# Side-chain replacements in a minibinder against a Burkholderiales GAF domain protein

The site on this target, a GAF domain-containing protein from Burkholderiales, poses a problem of mixed chemistry. Nonpolar side chains on a helix and its neighbouring loops lie among acidic and basic ones, so a binder must weigh the benefit of covering the surface against the cost of stripping water from polar groups. The complexes described here are computer models, and every binding outcome is a prediction drawn from them, not a measurement.

Target sequence: MARKTFIRAAEFWLPSPDGSLLEFGGGVFGDCKRFEAATRSLRFGRGDGLPGMAWDKGHPIVLSDLADPLFRRSAVAQAEGLSCGIALPLFQHGALRAVVLLFCGDDEDHAGAIELWRNGPEPSPDLTLVDGYYGSTGDTFAFISRATAFRRGTGLPGRVWAEGGPVFLGDLGKGSGFLRADSAVKVGINRGFALPCPSTDGAEYVIAFLSALATPIARSVSAWESDGTAAGVRRRFAFAEPEGRLEGPGPQHEAALAAQALHGARPVAGANLVAMPFMPIGMPTTVLMLQLD

Starting design, an 86-residue minibinder: SGEEKVYRWTPPPGNPEFVIRIQLLSETKIKIKLADKGEEEALVFYIYSLKRDENGDIIAVRAKEVDSGDEIDIRKLERISESEVN

Backbone model:
């Protein structure tokens, strides 16, 4: 039986050579074959569709309802069970390198959320929620999350903000360092993954994915970095379902894909893998790798 | 402890409005829940600050949830009557 993950599909869009459009650069679509087919035929101008809006705004965009007129693939996404998505613009030296889209879905027996957190002078210098998809997680969890502010270093979003890299919490229970743990567990959420997101507007953004154990965020999540050699990479951490934390260097084909993303400074896709480079100012590049179904 | 009162919370633009019930449990503790939920969904907070209008009605809350440690910052509360809840 195929394992259902909260992240169902990933895709990325690359600037055309003349910079006028975003062109399909690759993706992992799993069993979303009709969505893949519709996607490969599209191009997006600045401000056009979800990829074009992330390009235009220069910061992440959460789309909590794929029926939104901004989204040009609503019917086929709905047919494939996709509920929401997020677009992440990636920058190097101030220039757009790619836009990465992640598409998610949950059902009545499984719960998941996407959260976009932002600092700034308004409404708060701490991280506050600027948008989110809370689907089947219940109204109280959504309420408290929208009321919460995270100081640098506190909770999952605040920890990402302080560390400047992705954080994965495989168990959100007591002692996990996750704030909102009691509220999240009551709605069936006990796993969290968050990452810093680039922007051009001067604010710092953190995206968080929250899901239940029966609905893993992805088959595996890993982070890769340079090993100090010209071509080599090493795996900083990895988690997989149901194994939990994985030790060791990881498979050679994953290392090769991570090296490709690292040195090319752009996302790349394998058969069921997507590798995304995050290039924070003044910090080493981290390649996030998601394994989907 | 005080009387439970009903408020409309208007978050920053782009977010939905909420109707919530607020009860002062003591000088240092406040209970908040969504208006349509039972006590099992109520959350209790240690108060950092309360702001009130000239009628004494709460318009802003900064607080820390007693169990989770979550910190909240709720502004633009409007006192409403029970009949306005539906």
């Amino acid at each position: 039986m195929a394992r259902k993950t909260f992240i169902r599909a990933a895709e990325f869009w690359l600037p055309s050579p003349d910079g006028s459009l975003l062109e399909f650069g690759g993706g992992v679509f799993g069993d979303c074959k009709r969505f893949e087919a519709a996607t490969r035929s599209l191009r997006f101008g600045r401000g056009d569709g979800l990829p074009g809006m992330a390009w235009d705004k220069g910061h992440p965009i959460v789309l909590s309802d794929l029926a939104d007129p901004l989204f040009r693939r609503s019917a086929v996404a709905q047919a494939e069970g996709l509920s929401c998505g997020i677009a992440l613009p990636l920058f190097q030296h101030g220039a757009l390198r790619a836009v990465v889209l992640l598409f998610c879905g949950d059902d009545e027996d499984h719960a998941g959320a996407i959260e976009l957190w932002r600092n700034g002078p308004e409404p708060s210098p701490d991280l506050t929620l600027v948008d989110g998809y809370y689907g089947s997680t219940g109204d109280t969890f959504a309420f408290i999350s929208r009321a919460t502010a995270f100081r640098r270093g506190t909770g999952l979003p605040g920890r990402v903000w302080a560390e400047g890299g992705p954080v994965f919490l495989g168990d959100l229970g007591k002692g996990s360092g996750f704030l909102r743990a009691d509220s999240a567990v009551k709605v069936g959420i006990n796993r969290g993954f968050a990452l810093p997101c680039p922007s051009t507007d001067g604010a710092e953004y953190v995206i968080a994915f929250l899901s239940a154990l029966a609905t893993p965020i992805a088959r595996s999540v890993s982070a890769w970095e340079s090993d100090g050699t010209a071509a080599g990479v090493r795996r900083r951490f990895a988690f997989a379902e149901p194994e939990g934390r994985l030790e060791g260097p990881g498979p050679q084909h994953e290392a090769a894909l991570a090296a490709q993303a690292l040195h090319g400074a752009r996302p790349v896709a394998g058969a069921n893998l997507v590798a995304m480079p995050f290039m924070p100012i003044g910090m080493p590049t981290t390649v996030l790798m998601l394994q989907l179904d | 402890s005080g009387e439970e009162k009903v408020y409309r919370w208007t978050p920053p633009p782009g977010n939905p409005e909420f109707v919530i019930r607020i009860q002062l449990l003591s000088e240092t503790k406040i209970k908040i829940k969504l208006a349509d939920k039972g006590e099992e969904e109520a959350l209790v907070f240690y108060i950092y600050s309360l702001k009130r209008d000239e009628n004494g009605d709460i318009i802003a809350v900064r607080a820390k949830e007693v169990d989770s440690g979550d910190e909240i910052d709720i502004r633009k509360l409007e006192r409403i009557s029970e009949s306005e809840v539906n």

In the starting model, binder residues Trp9, Phe18, Ile20, Ile32, Leu34 and Ile74 gather around Phe143 on the target helix, while binder Leu43 and Phe45 meet the adjacent target Ile144. The binder's sixth strand forms main-chain hydrogen bonds with target Ala147 and Ala149. Each variant is made from the best design so far and compared with it.

## Asp73→Ile

With Asp73→Ile in place, predicted binding to the target is stronger than for the starting design. Binder position 73 lies on the sixth strand, and its main chain bonds to that of target Ala147 with either residue. Isoleucine also touches target Ala149, although that contact need not be the cause of the gain. A plausible reading is that an uncharged, β-branched residue suits this paired strand better than aspartate, which is a poor strand former. The replacement is carried forward.

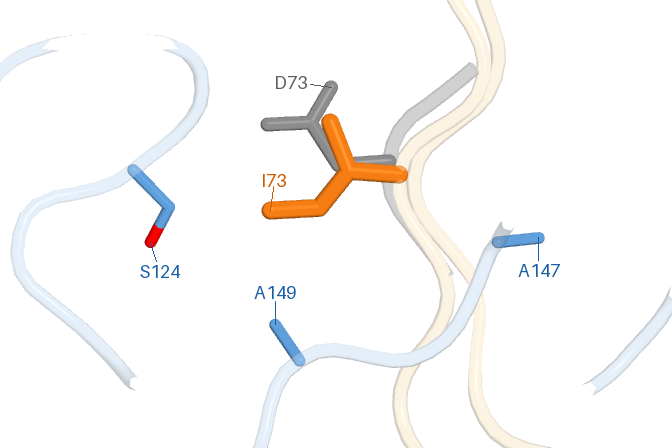
Binder Asp73→Ile beside target Ser124, Ala147 and Ala149, with the old side chain in gray, the new one in orange and target residues in blue. The close-ups each come from a single predicted structure, whose polar contacts are dashed; the text counts only contacts that most of the models share.

## Leu43→Phe

With Leu43→Phe in place, the modelled binder appears to outbind the best design so far by a wide margin. Leucine, on the binder's fourth strand, reaches only target Ile144, whereas phenylalanine lies against both Thr140 and Ile144. These residues are one helical turn apart, and the broad ring probably covers the surface between them more completely. Elsewhere, binder Ser68 gains a hydrogen bond to the main chain of target Gly177, and binder Asp70 loses one to that of target Arg180. Phe43 is retained.

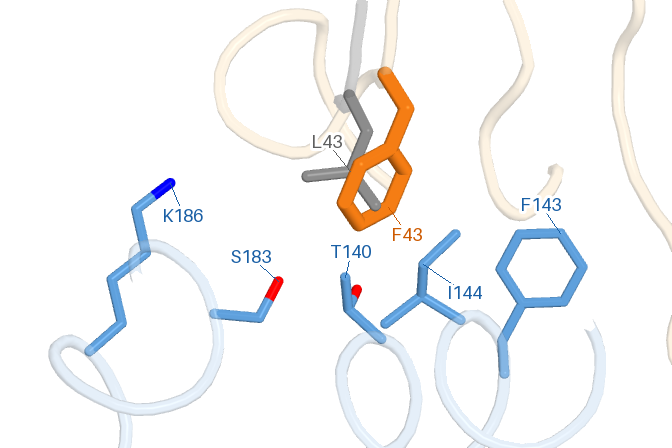
Binder Leu43→Phe with target Thr140, Phe143, Ile144, Ser183 and Lys186.

## Asp70→Leu

The Asp70→Leu variant is predicted to outperform the best design so far. Aspartate, on the binder's sixth strand, touches target Leu179 and hydrogen-bonds to its main chain. Leucine gives up that bond and settles among target Ile144, Thr148, Phe150, Leu179 and Arg180. This pocket is largely nonpolar and presumably accepts a hydrocarbon side chain more readily than a carboxylate.

Binder Glu71 also comes to rest against target Arg151, while binder Phe45 and Glu65 lose contact with target Leu179 and the bond from binder Ser68 to target Gly177 disappears. Leu70 is carried forward.

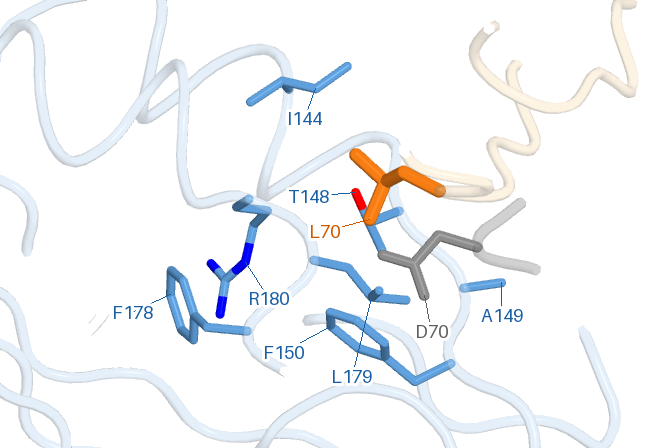
Binder Asp70→Leu among target residues including Ile144, Thr148, Phe150, Leu179 and Arg180.

## Leu70→Tyr

With Leu70→Tyr in place, computed binding is far weaker than for the best design so far. Tyrosine keeps contact with target Ile144 and Leu179 but loses Thr148, Phe150 and Arg180, which suggests that the long, rigid ring cannot sit where leucine does. Distant contacts shift as well. Binder Phe18 and Asp36 gain contacts around target Asp139, while hydrogen bonds from binder Glu40 to target Lys186 and from binder Glu41 to target Thr140 are lost. Leu70 stays.

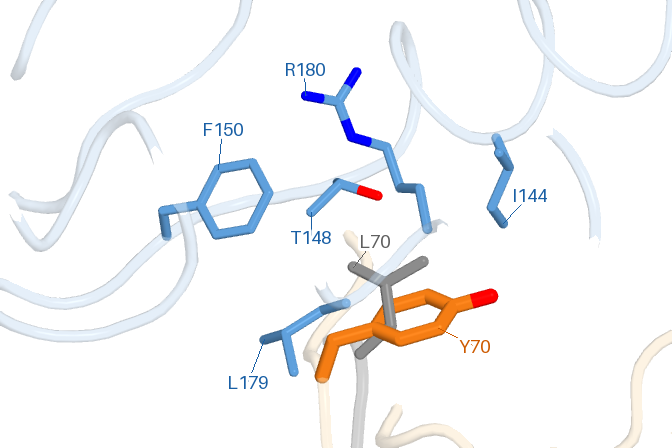
Binder Leu70→Tyr with target Ile144, Thr148, Phe150, Leu179 and Arg180.

## Asn15→Gln

With Asn15→Gln in place, the binder appears to match the best design so far in predicted binding. In this binder loop, either amide touches and hydrogen-bonds to target Arg146. The longer glutamine also bonds to the main chain of target Leu129 and Val130, and elsewhere binder Glu71 approaches the like charge of target Asp126. The added bonds may be worth little because exposed polar groups already bond well to water. Asn15 is kept.

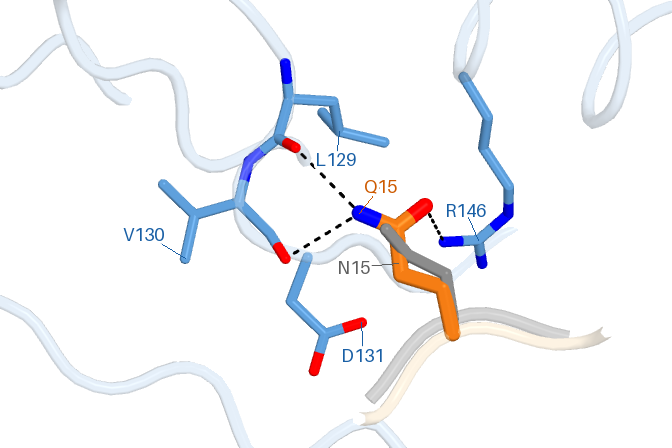
Binder Asn15→Gln near target Leu129, Val130, Asp131 and Arg146.

## Lys51→Glu

The Lys51→Glu variant stands about level with the best design so far in the predictions. Neither residue at this position on the binder's fourth strand makes a persistent contact with the target, which probably explains why even a charge reversal has little effect. The replacement is not adopted.

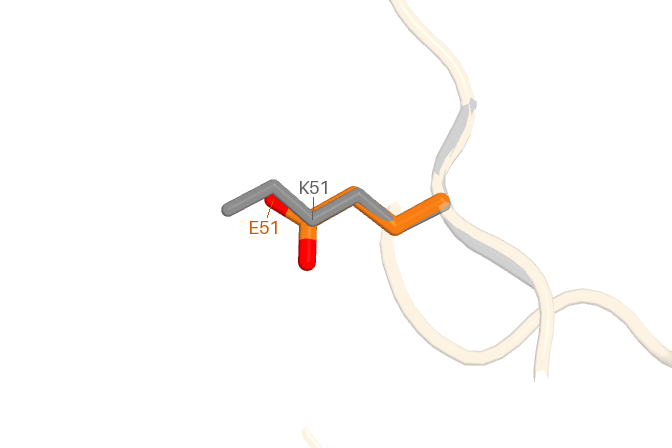
Binder Lys51→Glu, with no target residue near enough to be drawn.

## Ile20→Val

With Ile20→Val in place, predicted binding is about the same as for the best design so far. Both side chains reach target Phe143 from the binder's second strand. Valine is one carbon smaller but remains nonpolar and β-branched, which seems sufficient here. Ile20 remains in the design.

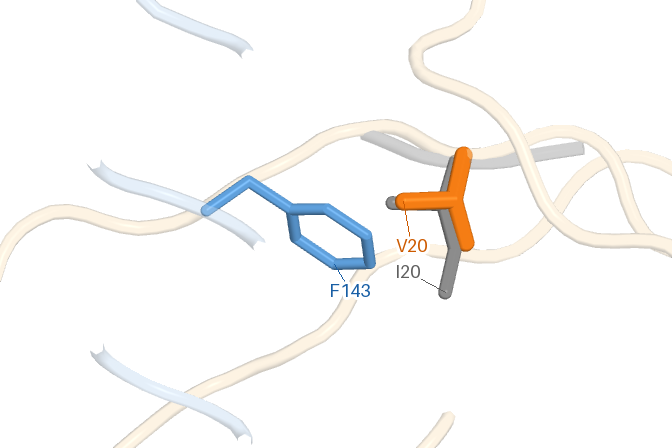
Binder Ile20→Val beside target Phe143.

## Phe18→Tyr

With Phe18→Tyr in place, the modelled binder appears to equal the best design so far. Either ring, on the binder's second strand, rests against target Phe143 and Arg146, and the tyrosine hydroxyl adds a hydrogen bond to Arg146. That bond may only repay the cost of displacing water from the two partners. Phe18 is kept.

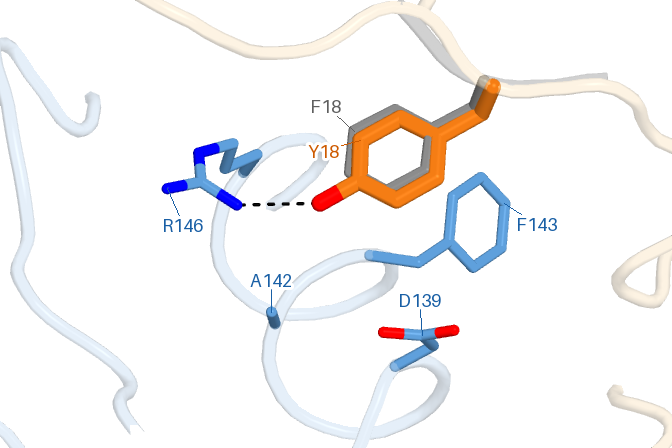
Binder Phe18→Tyr with target Asp139, Ala142, Phe143 and Arg146.

## Phe45→Tyr

The Phe45→Tyr variant is predicted to underperform the best design so far. Phenylalanine on the binder's fourth strand touches target Ile144, whereas tyrosine holds no consistent target contact. Binder Leu70 also loses Ile144, and the hydrogen bonds made by binder Glu40 and Glu41 disappear, although binder Phe18 and Asp36 gain contacts around target Asp139. The hydroxyl probably fits poorly beside this nonpolar patch, displacing the ring and disturbing its neighbours. Phe45 stays.

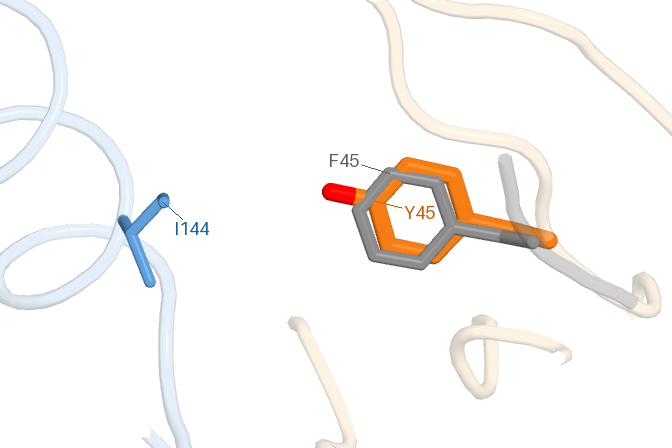
Binder Phe45→Tyr beside target Ile144.

## Leu70→Ile

With Leu70→Ile in place, expected binding is about the same as for the best design so far. Isoleucine preserves the contacts with target Ile144, Thr148, Leu179 and Arg180 and gives up only Phe150. The pocket thus seems to tolerate different branching when size and nonpolar character are conserved. The design keeps Leu70.

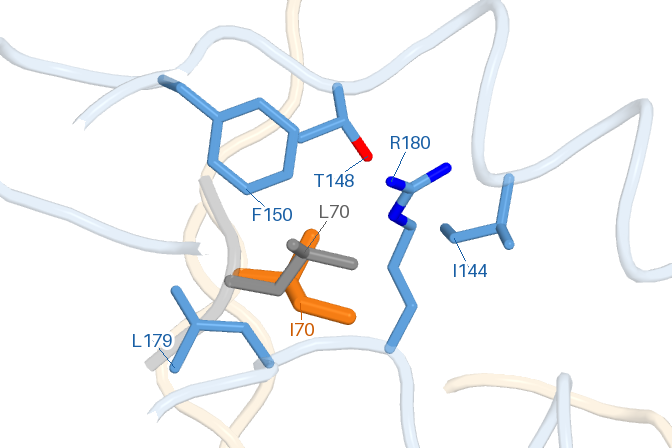
Binder Leu70→Ile with target Ile144, Thr148, Phe150, Leu179 and Arg180.

## Leu70→Ala

With Leu70→Ala in place, the modelled binder appears to fall short of the best design so far. Of the target residues around leucine, alanine reaches only Leu179. The neighbouring binder Glu71 also loses its packing and salt bridge with target Arg151 and lies near the negatively charged target Asp126. A methyl group probably leaves the pocket underfilled, so nonpolar character alone does not appear to be enough. Leu70 is retained.

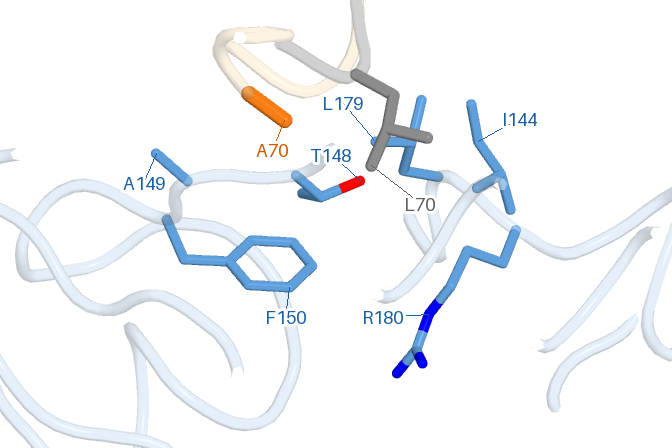
Binder Leu70→Ala with target Ile144, Thr148, Ala149, Phe150, Leu179 and Arg180.

## Leu34→Trp

The Leu34→Trp variant is predicted to perform far worse than the best design so far. On the binder's third strand, tryptophan touches target Asp139, Thr140 and Phe143 just as leucine does, and adds a hydrogen bond to Thr140. Binder Ile74, however, loses contact with target Phe143, and the main chain of binder Glu40 loses its bond to target Lys186. The like-charge approach of binder Asp36 to target Asp139 is relieved.

These mixed changes do not fully explain so large a drop. The bulky indole may crowd the binder residues around target Phe143. Leu34 stays.

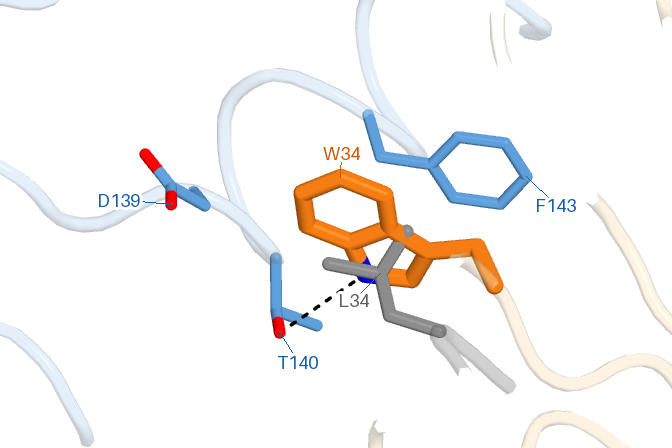
Binder Leu34→Trp with target Asp139, Thr140 and Phe143.

## Pro11→Asp

With Pro11→Asp in place, computed binding is about the same as for the best design so far. Proline in this binder loop touches target Arg146, while aspartate forms no lasting contact despite its complementary charge. The proline contact seems dispensable, perhaps because other binder residues also flank that arginine. Pro11 is kept.

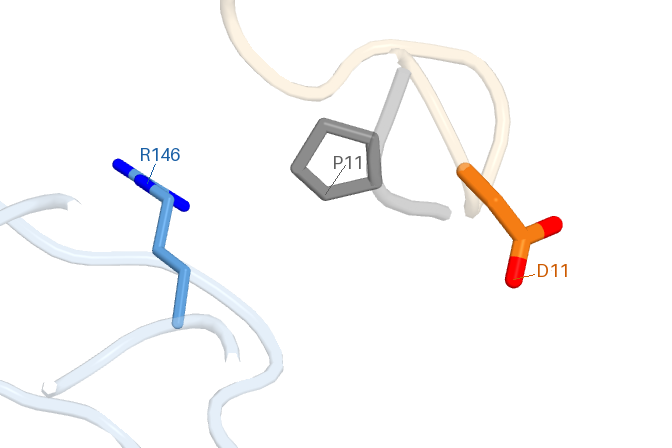
Binder Pro11→Asp near target Arg146.

## Ile73→Val

With Ile73→Val in place, the binder is predicted to match the best design so far. Valine keeps the main-chain hydrogen bond to target Ala147 but no longer touches target Ala149. This supports the inference that the earlier gain over aspartate owes more to strand preference or removal of charge than to the Ala149 contact. Ile73 remains.

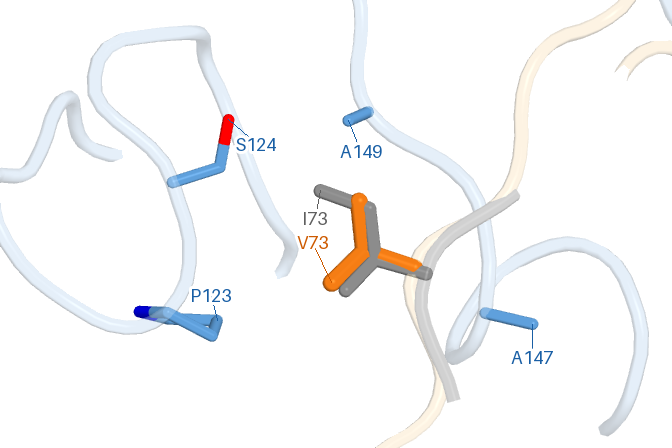
Binder Ile73→Val with target Pro123, Ser124, Ala147 and Ala149.

## The design with Leu43→Phe, Asp70→Leu and Asp73→Ile

The best design overall combines Leu43→Phe, Asp70→Leu and Asp73→Ile. It is predicted to bind far better than the starting design, and its interface is modelled with confidence.

Final sequence: SGEEKVYRWTPPPGNPEFVIRIQLLSETKIKIKLADKGEEEAFVFYIYSLKRDENGDIIAVRAKEVDSGLEIIIRKLERISESEVN

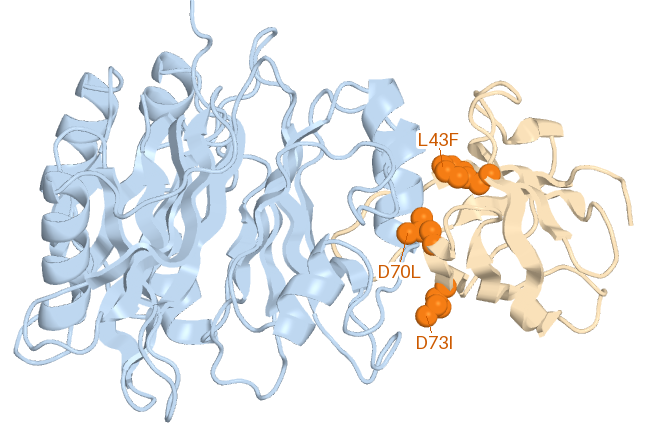
The final complex, with the target in pale blue, the binder in pale orange and the side chains that differ from the start as orange spheres.

## What the target asks of a binder

The predictions favor closely fitted nonpolar coverage of target Phe143 and Ile144. Binder Trp9, Phe18, Ile20, Ile32, Leu34 and Ile74 surround Phe143, although only positions 18, 20 and 34 among these are varied here. Phenylalanine is favored over leucine at binder position 43, where it spans target Thr140, Phe143 and Ile144 in the final model, and over tyrosine at position 45. Binder position 70 does best with a medium-sized aliphatic residue, leucine or isoleucine. Position 73 suits isoleucine or valine, on a strand that pairs with the target main chain while binder Glu71 and Arg75 form salt bridges with target Arg151 and Glu122, respectively.

The predictions disfavor aspartate at binder positions 70 and 73, alanine or tyrosine at 70, tyrosine at 45 and tryptophan at 34. Extra hydrogen bonds from positions 15 and 18 bring no evident gain, nor do acidic residues at 11 and 51. On this surface, the models reward nonpolar side chains of fitting size more than additional polar contacts.